# Side-chain swaps in a minibinder against a rosid Nudix hydrolase-like protein

The starting design is a 63-residue helical minibinder that rests mainly on its first and third helices. Its target is a Nudix hydrolase-like protein from rosids, possibly a single domain of it.

Target: MTTMVSQESVVASVSRTGRDLQRYRKGRRQVVGCIPYRYIIGDQTSLGANEELEVLVITSKKGKRMLFPKGGWEMDESKKEAALRETIEEAGVRGIVEGKLGKWRFKGKNYGYEGYMFPLLVQEQFEIWPEQSVRQRTWMNVSEAREVCQQRWMKEALERLVDRLKGHKLDDVKELVVVGSVQCTGDANSD

Starting binder: MYSREDADRIMLALIEIYGEGPRAQELLEILRRRDYEGFERFLERRRGEKMAEELREEPRERR

Predicted starting complex, target first:
Amino acid sequence: MTTMVSQESVVASVSRTGRDLQRYRKGRRQVVGCIPYRYIIGDQTSLGANEELEVLVITSKKGKRMLFPKGGWEMDESKKEAALRETIEEAGVRGIVEGKLGKWRFKGKNYGYEGYMFPLLVQEQFEIWPEQSVRQRTWMNVSEAREVCQQRWMKEALERLVDRLKGHKLDDVKELVVVGSVQCTGDANSD
Amino acid sequence: MYSREDADRIMLALIEIYGEGPRAQELLEILRRRDYEGFERFLERRRGEKMAEELREEPRERR
Repeated sequence: MTTMVSQESVVASVSRTGRDLQRYRKGRRQVVGCIPYRYIIGDQTSLGANEELEVLVITSKKGKRMLFPKGGWEMDESKKEAALRETIEEAGVRGIVEGKLGKWRFKGKNYGYEGYMFPLLVQEQFEIWPEQSVRQRTWMNVSEAREVCQQRWMKEALERLVDRLKGHKLDDVKELVVVGSVQCTGDANSD
Repeated sequence: MYSREDADRIMLALIEIYGEGPRAQELLEILRRRDYEGFERFLERRRGEKMAEELREEPRERR
């Protein structure tokens, strides 16, 4: 009997400290995340007010990288529950988690990841939140988010969100165009 | 320094999200005792757990 076996057994049991319920599949750590979003009122005092889409970006714990909230998917929760949990913990917001934007595989330092990203329509923002002391959060428009978000899979998720929301706006634009046409018979849309 | 109302709101939201697990039970105790320094310690411990998990080295899987 040697003590070396107990050392490796301790390492193998370390999963208990991190809630040991993290999911792995063929060596890929399963992660979930959200793109938190909101609509704000644009410039209403100049030319035609627009609703502007903003997304919430956070900083990484170690660097000045900017990303969307994400974290490990644990065994006793659904993907959406995990995505909401990680978003509250990392970014301090909650709301309606919508249908999945997609699934991506990517590599980290020690192992591969398989990540799921969800839109989150923000309904509540907390002024304090679990990771506030180690993360900053910033609301920004889509153009800004494209520039600061460096991870390719998150850029792809952002584009899918934008496309999905533009699809809804295309339907709304058809409705608005009909309403605007009713106001004028030809081009008498003067006032 | 944050208001107690803000701390209460986030504790309740976390309790709802954590469900019936030990994290929720711990936060319920913290909230019942009005132990806001304990809440800060809970948050610090949680951040440390997530950091350790992310930095943990693992052998590469061949399967």

Helix 1 lies across the target's Leu84, Ile88, Phe126, Ile128 and Pro130, while helix 3 faces the target's Glu74, Glu86, Glu89, Glu90 and Glu131. All structures and effects on binding are computed predictions, not measurements. Swaps are always in the binder, and each mutant is built from and compared with the running best.

## 1. Ile10Gln/Ile17Tyr/Met51Asp

Ile10 packs against target Phe126, Ile128 and Pro130, Ile17 against target Leu84, Arg85 and Ile88, and Met51 against target Lys61. The predicted effect on binding is strongly detrimental. The binder shifts, although Gln10 hydrogen-bonds to the target backbone and Asp51 pairs with Lys61. Polar or bulky groups may suit the hydrophobic patch poorly.

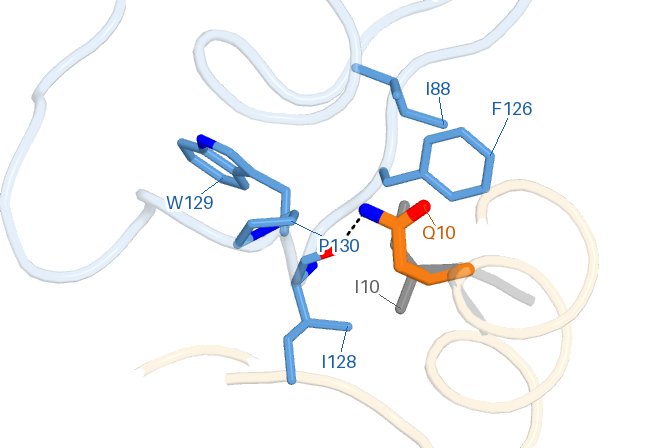
Ile10Gln beside target Ile88, Phe126, Ile128 and Pro130, with the old side chain gray, the new one orange and target residues blue. Dashes in these pictures mark polar contacts in a single prediction; a bond that most other predictions lack is treated as absent in the text.

## 2. Ala13Lys/Leu43Asp/Glu53Gln

Ala13, Leu43 and Glu53 touch target Phe126, Pro130 and Gly18, respectively. On this prediction, the swaps would weaken binding. Lys13 sits near target Arg94, Asp43 has no steady partner, and Gln53 meets target Arg29. Charge repulsion and lost nonpolar packing are both plausible causes.

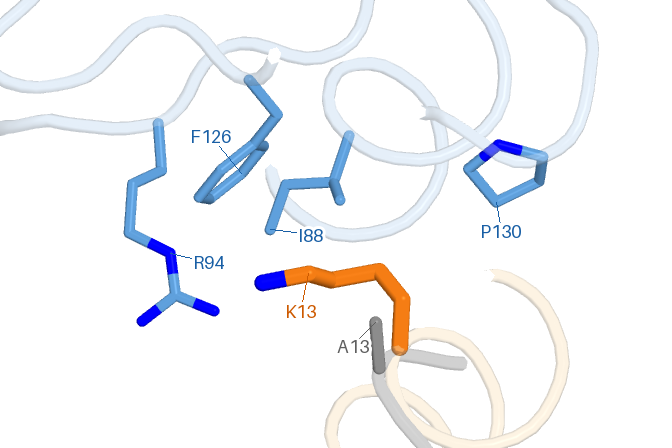
Ala13Lys near target Arg94 and Phe126, with the old binder laid onto the new pose.

## 3. Ile17Val/Phe39Asp

Ile17 rests on target Leu84, Arg85 and Ile88, and Phe39 grazes target Ile128. In the model, the pair hurts binding badly. No reliable placement emerges. Valine only trims a methyl group, whereas aspartate replaces an aromatic ring with a charge and could disturb the binder's fold.

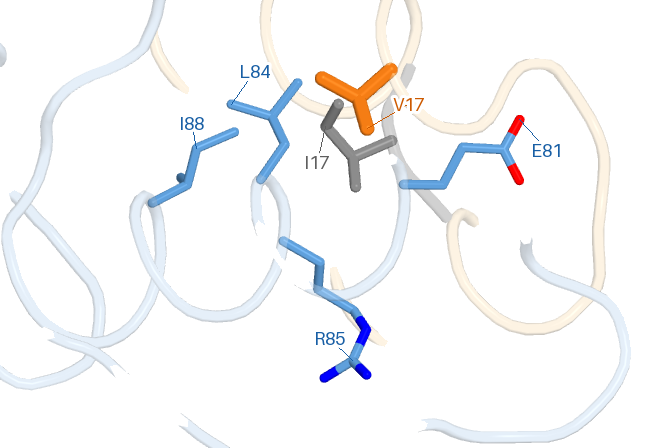
Ile17Val beside target Leu84, Arg85 and Ile88.

## 4. Asp6Glu/Arg47Leu/Glu53Arg

Asp6 touches target Glu127 and Ile128, and Glu53 touches target Gly18. Arg47 hydrogen-bonds to target Lys61, Pro130 and Ser133 and packs against Glu131 and Val134. Predicted affinity is higher, and this mutant becomes the running best. Glu6 keeps its neighbors, Leu47 keeps only the packing, and Arg53 forms a salt bridge with target Glu74. That charge pairing may contribute, though no swap is isolated.

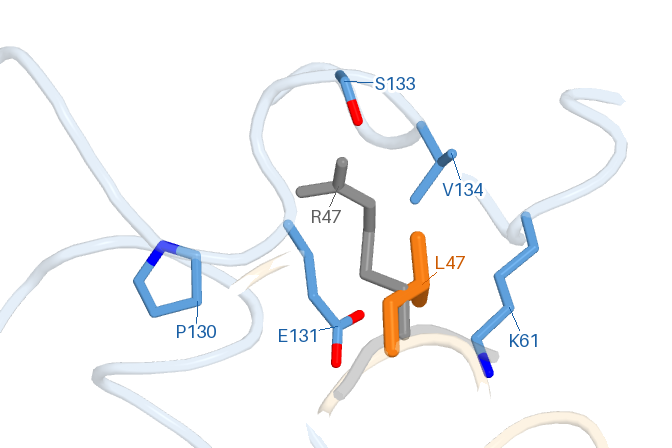
Arg47Leu among target Lys61, Pro130, Glu131, Ser133 and Val134.

## 5. Tyr18Phe/Arg46Val

Tyr18 hydrogen-bonds to target Glu89, and Arg46 forms salt bridges with target Glu74 and Glu89. The computed effect is highly unfavorable. Phe18 only brushes Glu89, and Val46 lacks a steady contact. Removing both the hydroxyl and the positive charge probably leaves that carboxylate short of partners.

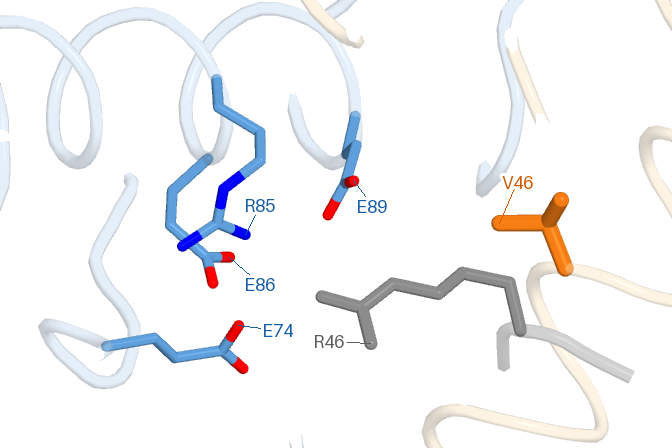
Arg46Val near target Glu74, Arg85 and Glu89.

## 6. Glu16Leu/Arg53Tyr

Glu16 pairs with target Arg94, and Arg53 with target Glu74. These swaps are predicted to make binding much weaker. Tyr53 hydrogen-bonds to target Gln22 and Arg29, but Leu16 hardly reaches Arg94. The new bonds apparently cannot replace two salt bridges.

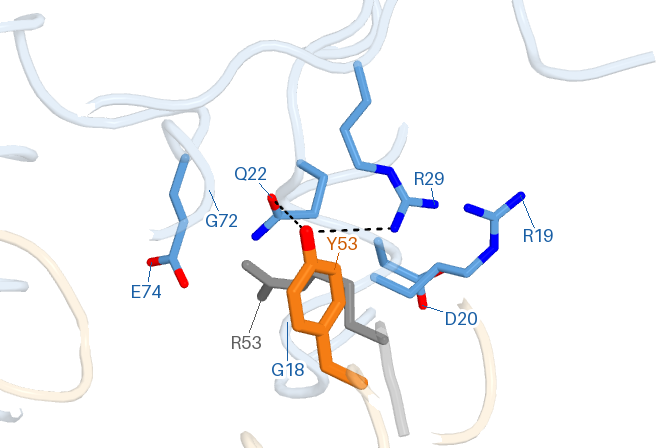
Arg53Tyr near target Gln22, Arg29 and Glu74.

## 7. Leu14Met/Arg46Lys/Leu47Asn

Leu14 contacts target Pro130, Arg46 pairs with target Glu74 and Glu89, and Leu47 lies against target Glu131 and Val134. The set neither helps nor hurts modelled binding, so the running best stands. Met14 retains Pro130, Lys46 retains Glu89, and Asn47 hydrogen-bonds to the Pro130 backbone. Preserving a positive charge at position 46 may explain the tolerance.

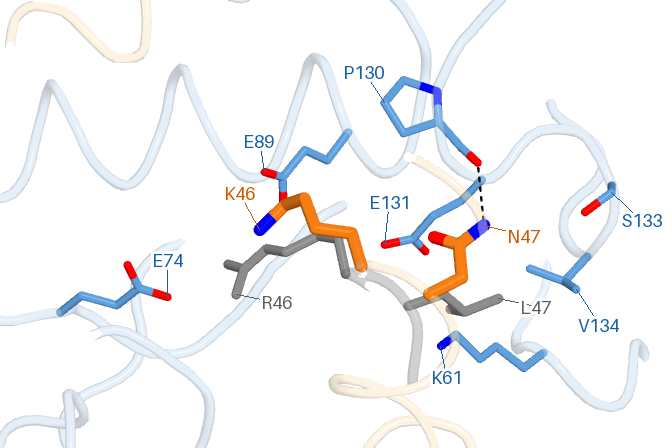
Leu47Asn and Arg46Lys near target Glu74, Glu89, Pro130 and Val134.

## 8. Glu16Phe/Arg53Asp

Glu16 and Arg53 bridge to target Arg94 and Glu74, respectively. Expected affinity falls. Phe16 finds no lasting partner, and Asp53 only skims target Gly18, Arg19 and Arg29. Losing the two salt bridges is again the likely cost, but their shares cannot be separated.

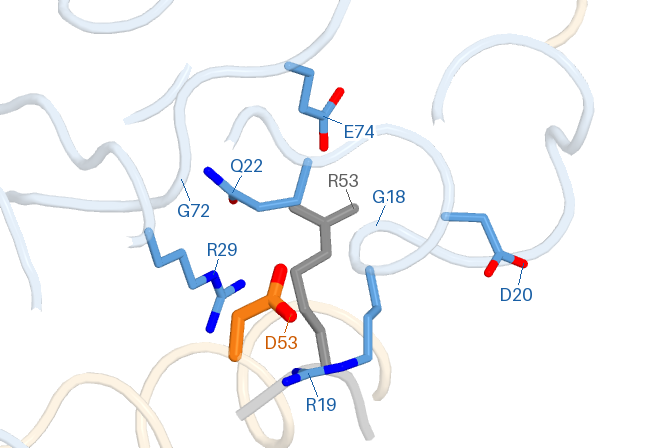
Arg53Asp near target Gly18, Arg19, Arg29 and Glu74.

## 9. Ile10Ala/Lys50Arg

Ile10 now packs against target Ile88, Phe126 and Pro130, while Lys50 pairs with target Glu86, Glu89, Glu90 and Glu131. The predicted effect is favorable, and both swaps are carried forward. Arg50 keeps those bridges and adds packing against Glu89 and Glu131. Ala10 makes little contact, and the binder's Phe39 settles against target Ile128. Arginine's broad charged group may fit the acidic cluster better, or alanine may let the binder reseat.

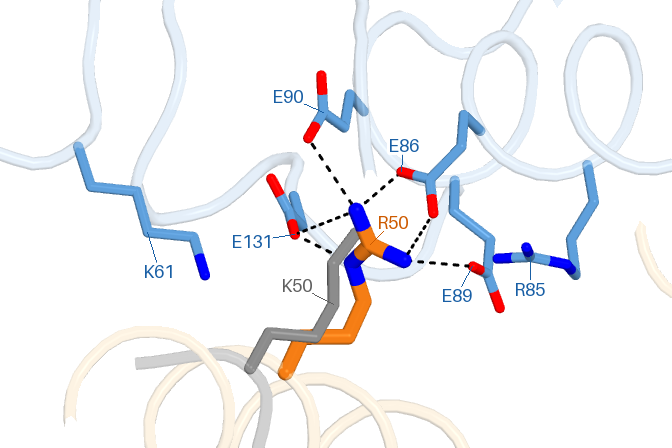
Lys50Arg among target Glu86, Glu89, Glu90 and Glu131.

## 10. Arg9Met/Leu47Pro/Glu54Gln

Arg9 engages target Glu124, Gln125 and Phe126, Leu47 touches target Glu131 and Val134, and Glu54 pairs with target Lys61. On this prediction, binding would be far weaker. The model cannot place the binder with confidence. Proline probably disrupts helix 3, and two charges that formed salt bridges are also gone.

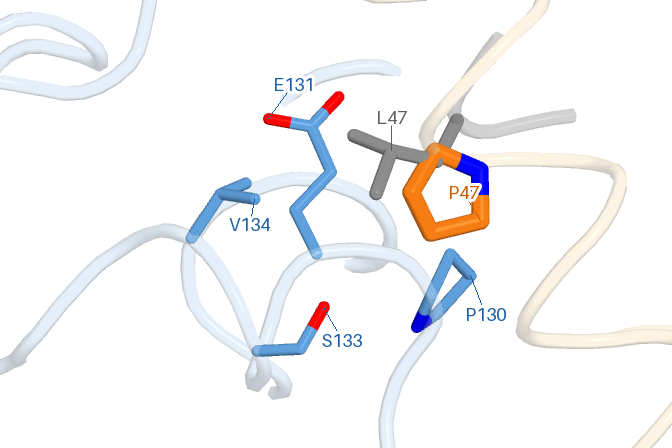
Leu47Pro beside target Pro130, Glu131 and Val134.

## 11. Ala7Trp/Glu58Val/Pro59Val

Ala7 and Glu58 lightly touch target Ile128 and Lys109, respectively, and Pro59 has no steady contact. The combination severely hurts computed binding. No dependable pose results. Such sparse contacts do not explain the loss, although tryptophan may be too large at position 7.

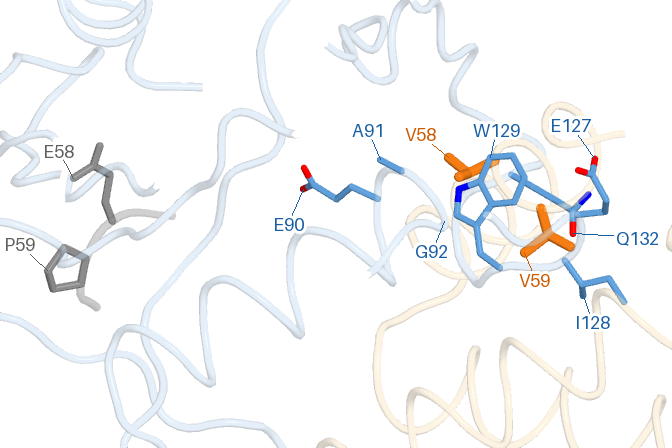
Glu58Val and Pro59Val with target Glu127, Ile128 and Trp129, the mutant laid onto the earlier pose.

## 12. Ser3Thr/Ile17Thr/Arg50Ser

Ser3 has no regular target partner, Ile17 packs against target Leu84, Arg85 and Ile88, and Arg50 occupies the acidic cluster. Predicted affinity is lower. Thr3 stays free, Thr17 loses Leu84, and Ser50 trades the salt bridges for hydrogen bonds to target Lys61 and Glu131. A short, neutral side chain probably cannot offset the cluster's charge.

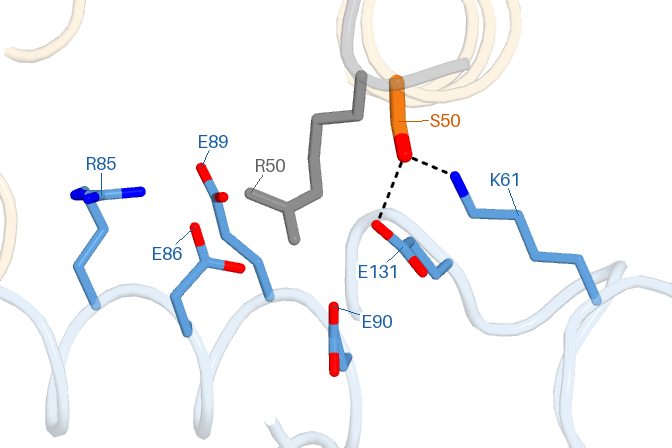
Arg50Ser near target Lys61, Glu86, Glu89, Glu90 and Glu131.

## 13. Glu54Arg/Arg60Gly

Glu54 pairs with target Lys61, while Arg60 makes no lasting contact. The modelled effect is neutral, and neither swap is kept here. Arg54 bridges to target Glu90 and Glu131 but approaches target Arg135, and Gly60 stays free. The new attractions may be balanced by that repulsion and the lost Lys61 bridge.

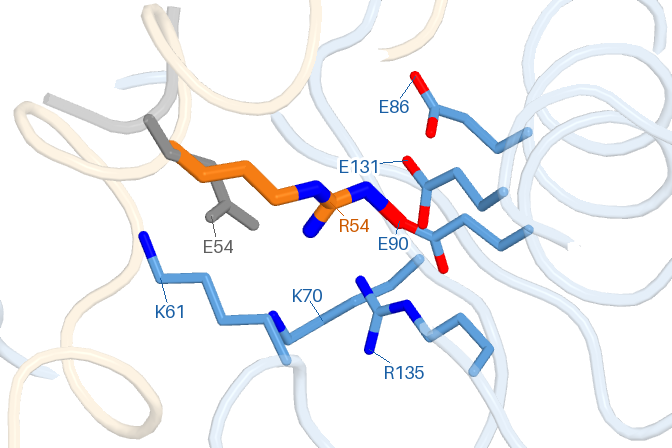
Glu54Arg near target Lys61, Glu90, Glu131 and Arg135.

## 14. Leu43Val/Arg46Glu/Arg50Ser

Leu43 and Arg46 rest on target Pro130, Arg46 also pairs with target Asp20 and Glu89, and Arg50 binds the acidic cluster. These swaps would greatly weaken binding, by the prediction. The binder's position becomes uncertain. Removing two positive charges and adding a negative one likely sets helix 3 against the target's glutamates.

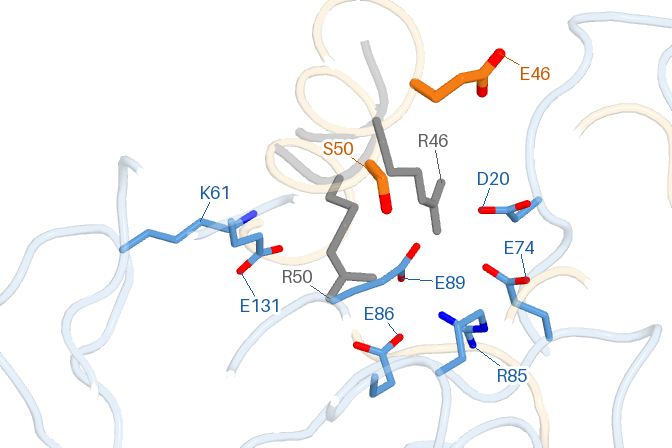
Arg50Ser and Arg46Glu near target Glu86, Glu89 and Glu131, the mutant laid onto the earlier pose.

## 15. Leu47Asn/Met51Gln

Leu47 packs against target Glu131 and Val134, and Met51 against target Lys61. The pair hurts predicted binding. Asn47 keeps only Val134, and Gln51 scarcely meets Lys61. Reduced packing is a possible cause, but Asn47 appeared in a neutral mutant earlier, so Gln51 or the changed background may matter more.

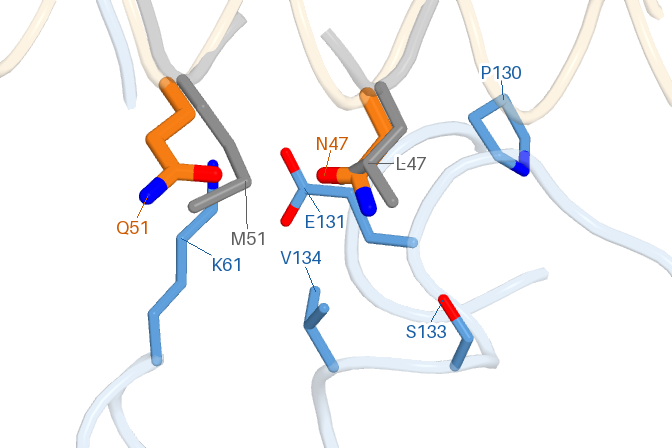
Leu47Asn and Met51Gln near target Lys61, Glu131 and Val134.

## 16. Arg46Tyr/Arg50Ser/Pro59Ile

Arg46 and Arg50 both pair with target Glu89, among other acidic residues, and Pro59 has no steady partner. Computed affinity is much lower. No credible pose is found. Because no negative charge is added this time, losing the two arginines may be enough to undo the interface.

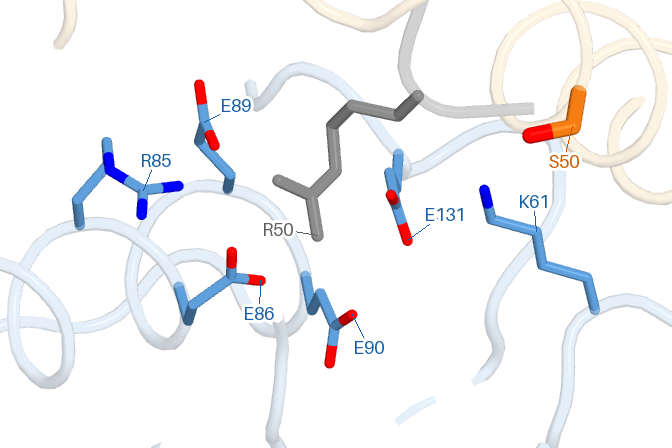
Arg50Ser near target Glu86, Glu89, Glu90 and Glu131, the mutant laid onto the earlier pose.

## 17. Leu14Val/Glu54Tyr

Leu14 packs against target Ile88 and Pro130, and Glu54 pairs with target Lys61. The expected effect is strongly detrimental. Val14 barely reaches its neighbors, and Tyr54 touches Lys61 without a salt bridge. Since methionine was tolerated at position 14, valine may be too short, though the lost charge pair could also contribute.

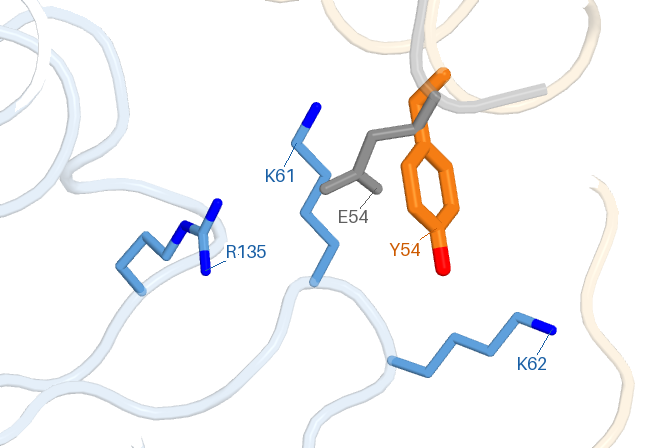
Glu54Tyr near target Lys61, Lys62 and Arg135.

## 18. Ile17Val/Glu54Arg/Pro59Arg

Ile17 contacts target Leu84, Arg85 and Ile88, Glu54 pairs with target Lys61, and Pro59 has no regular contact. Binding is predicted to strengthen, and this mutant becomes the running best. Val17 keeps the packing, which points to Phe39Asp as the problem in mutant 3. Arg54 bridges to target Glu90 and Glu131. Arg59 has no steady partner, but the binder's Arg60 now meets target Tyr111, and its Glu61 meets target Gly108 and Lys109. Removing proline may let the helix end reach this loop, though the swap is not isolated.

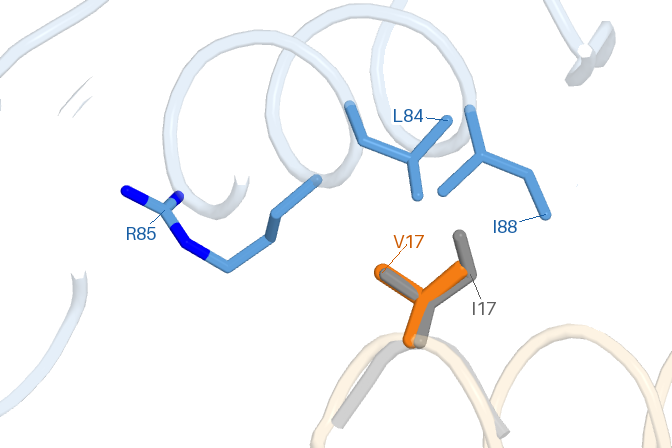
Ile17Val against target Leu84, Arg85 and Ile88.

## The final design

Mutant 18 is the overall best, with a confidently modelled interface and far better predicted binding than the start. It carries Asp6Glu/Ile10Ala/Ile17Val/Arg47Leu/Lys50Arg/Glu53Arg/Glu54Arg/Pro59Arg.

Final binder: MYSREEADRAMLALIEVYGEGPRAQELLEILRRRDYEGFERFLERRLGERMARRLREERRERR

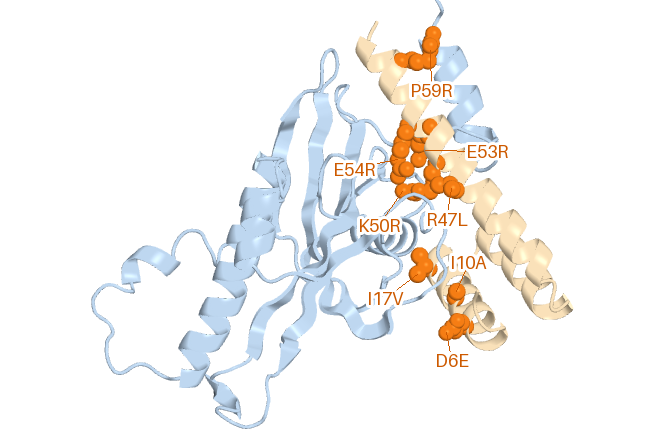
The final complex, with the target pale blue, the binder pale orange and side chains that differ from the start as orange spheres.

## What this target wants

The predictions, all drawn from combined swaps, favor positive charge along binder helix 3: arginine or lysine at 46 for target Glu89, arginine at 50 for the acidic cluster, and arginine at 53 for target Glu74. Arginine also fits at 54, though it is no clear gain by itself.

Against target Leu84, Ile88, Phe126, Ile128 and Pro130, they favor nonpolar binder residues: alanine at 10 and 13, leucine or methionine at 14, valine or isoleucine at 17, phenylalanine at 39 and leucine at 43. The binder's Arg9, Glu16 and Tyr18 supply polar partners for target Glu124, Arg94 and Glu89, and its tail can engage the target loop around Tyr111.

The predictions disfavor losing the positive charge at 46, 50 or 53, placing charges against the hydrophobic patch, and introducing proline within helix 3.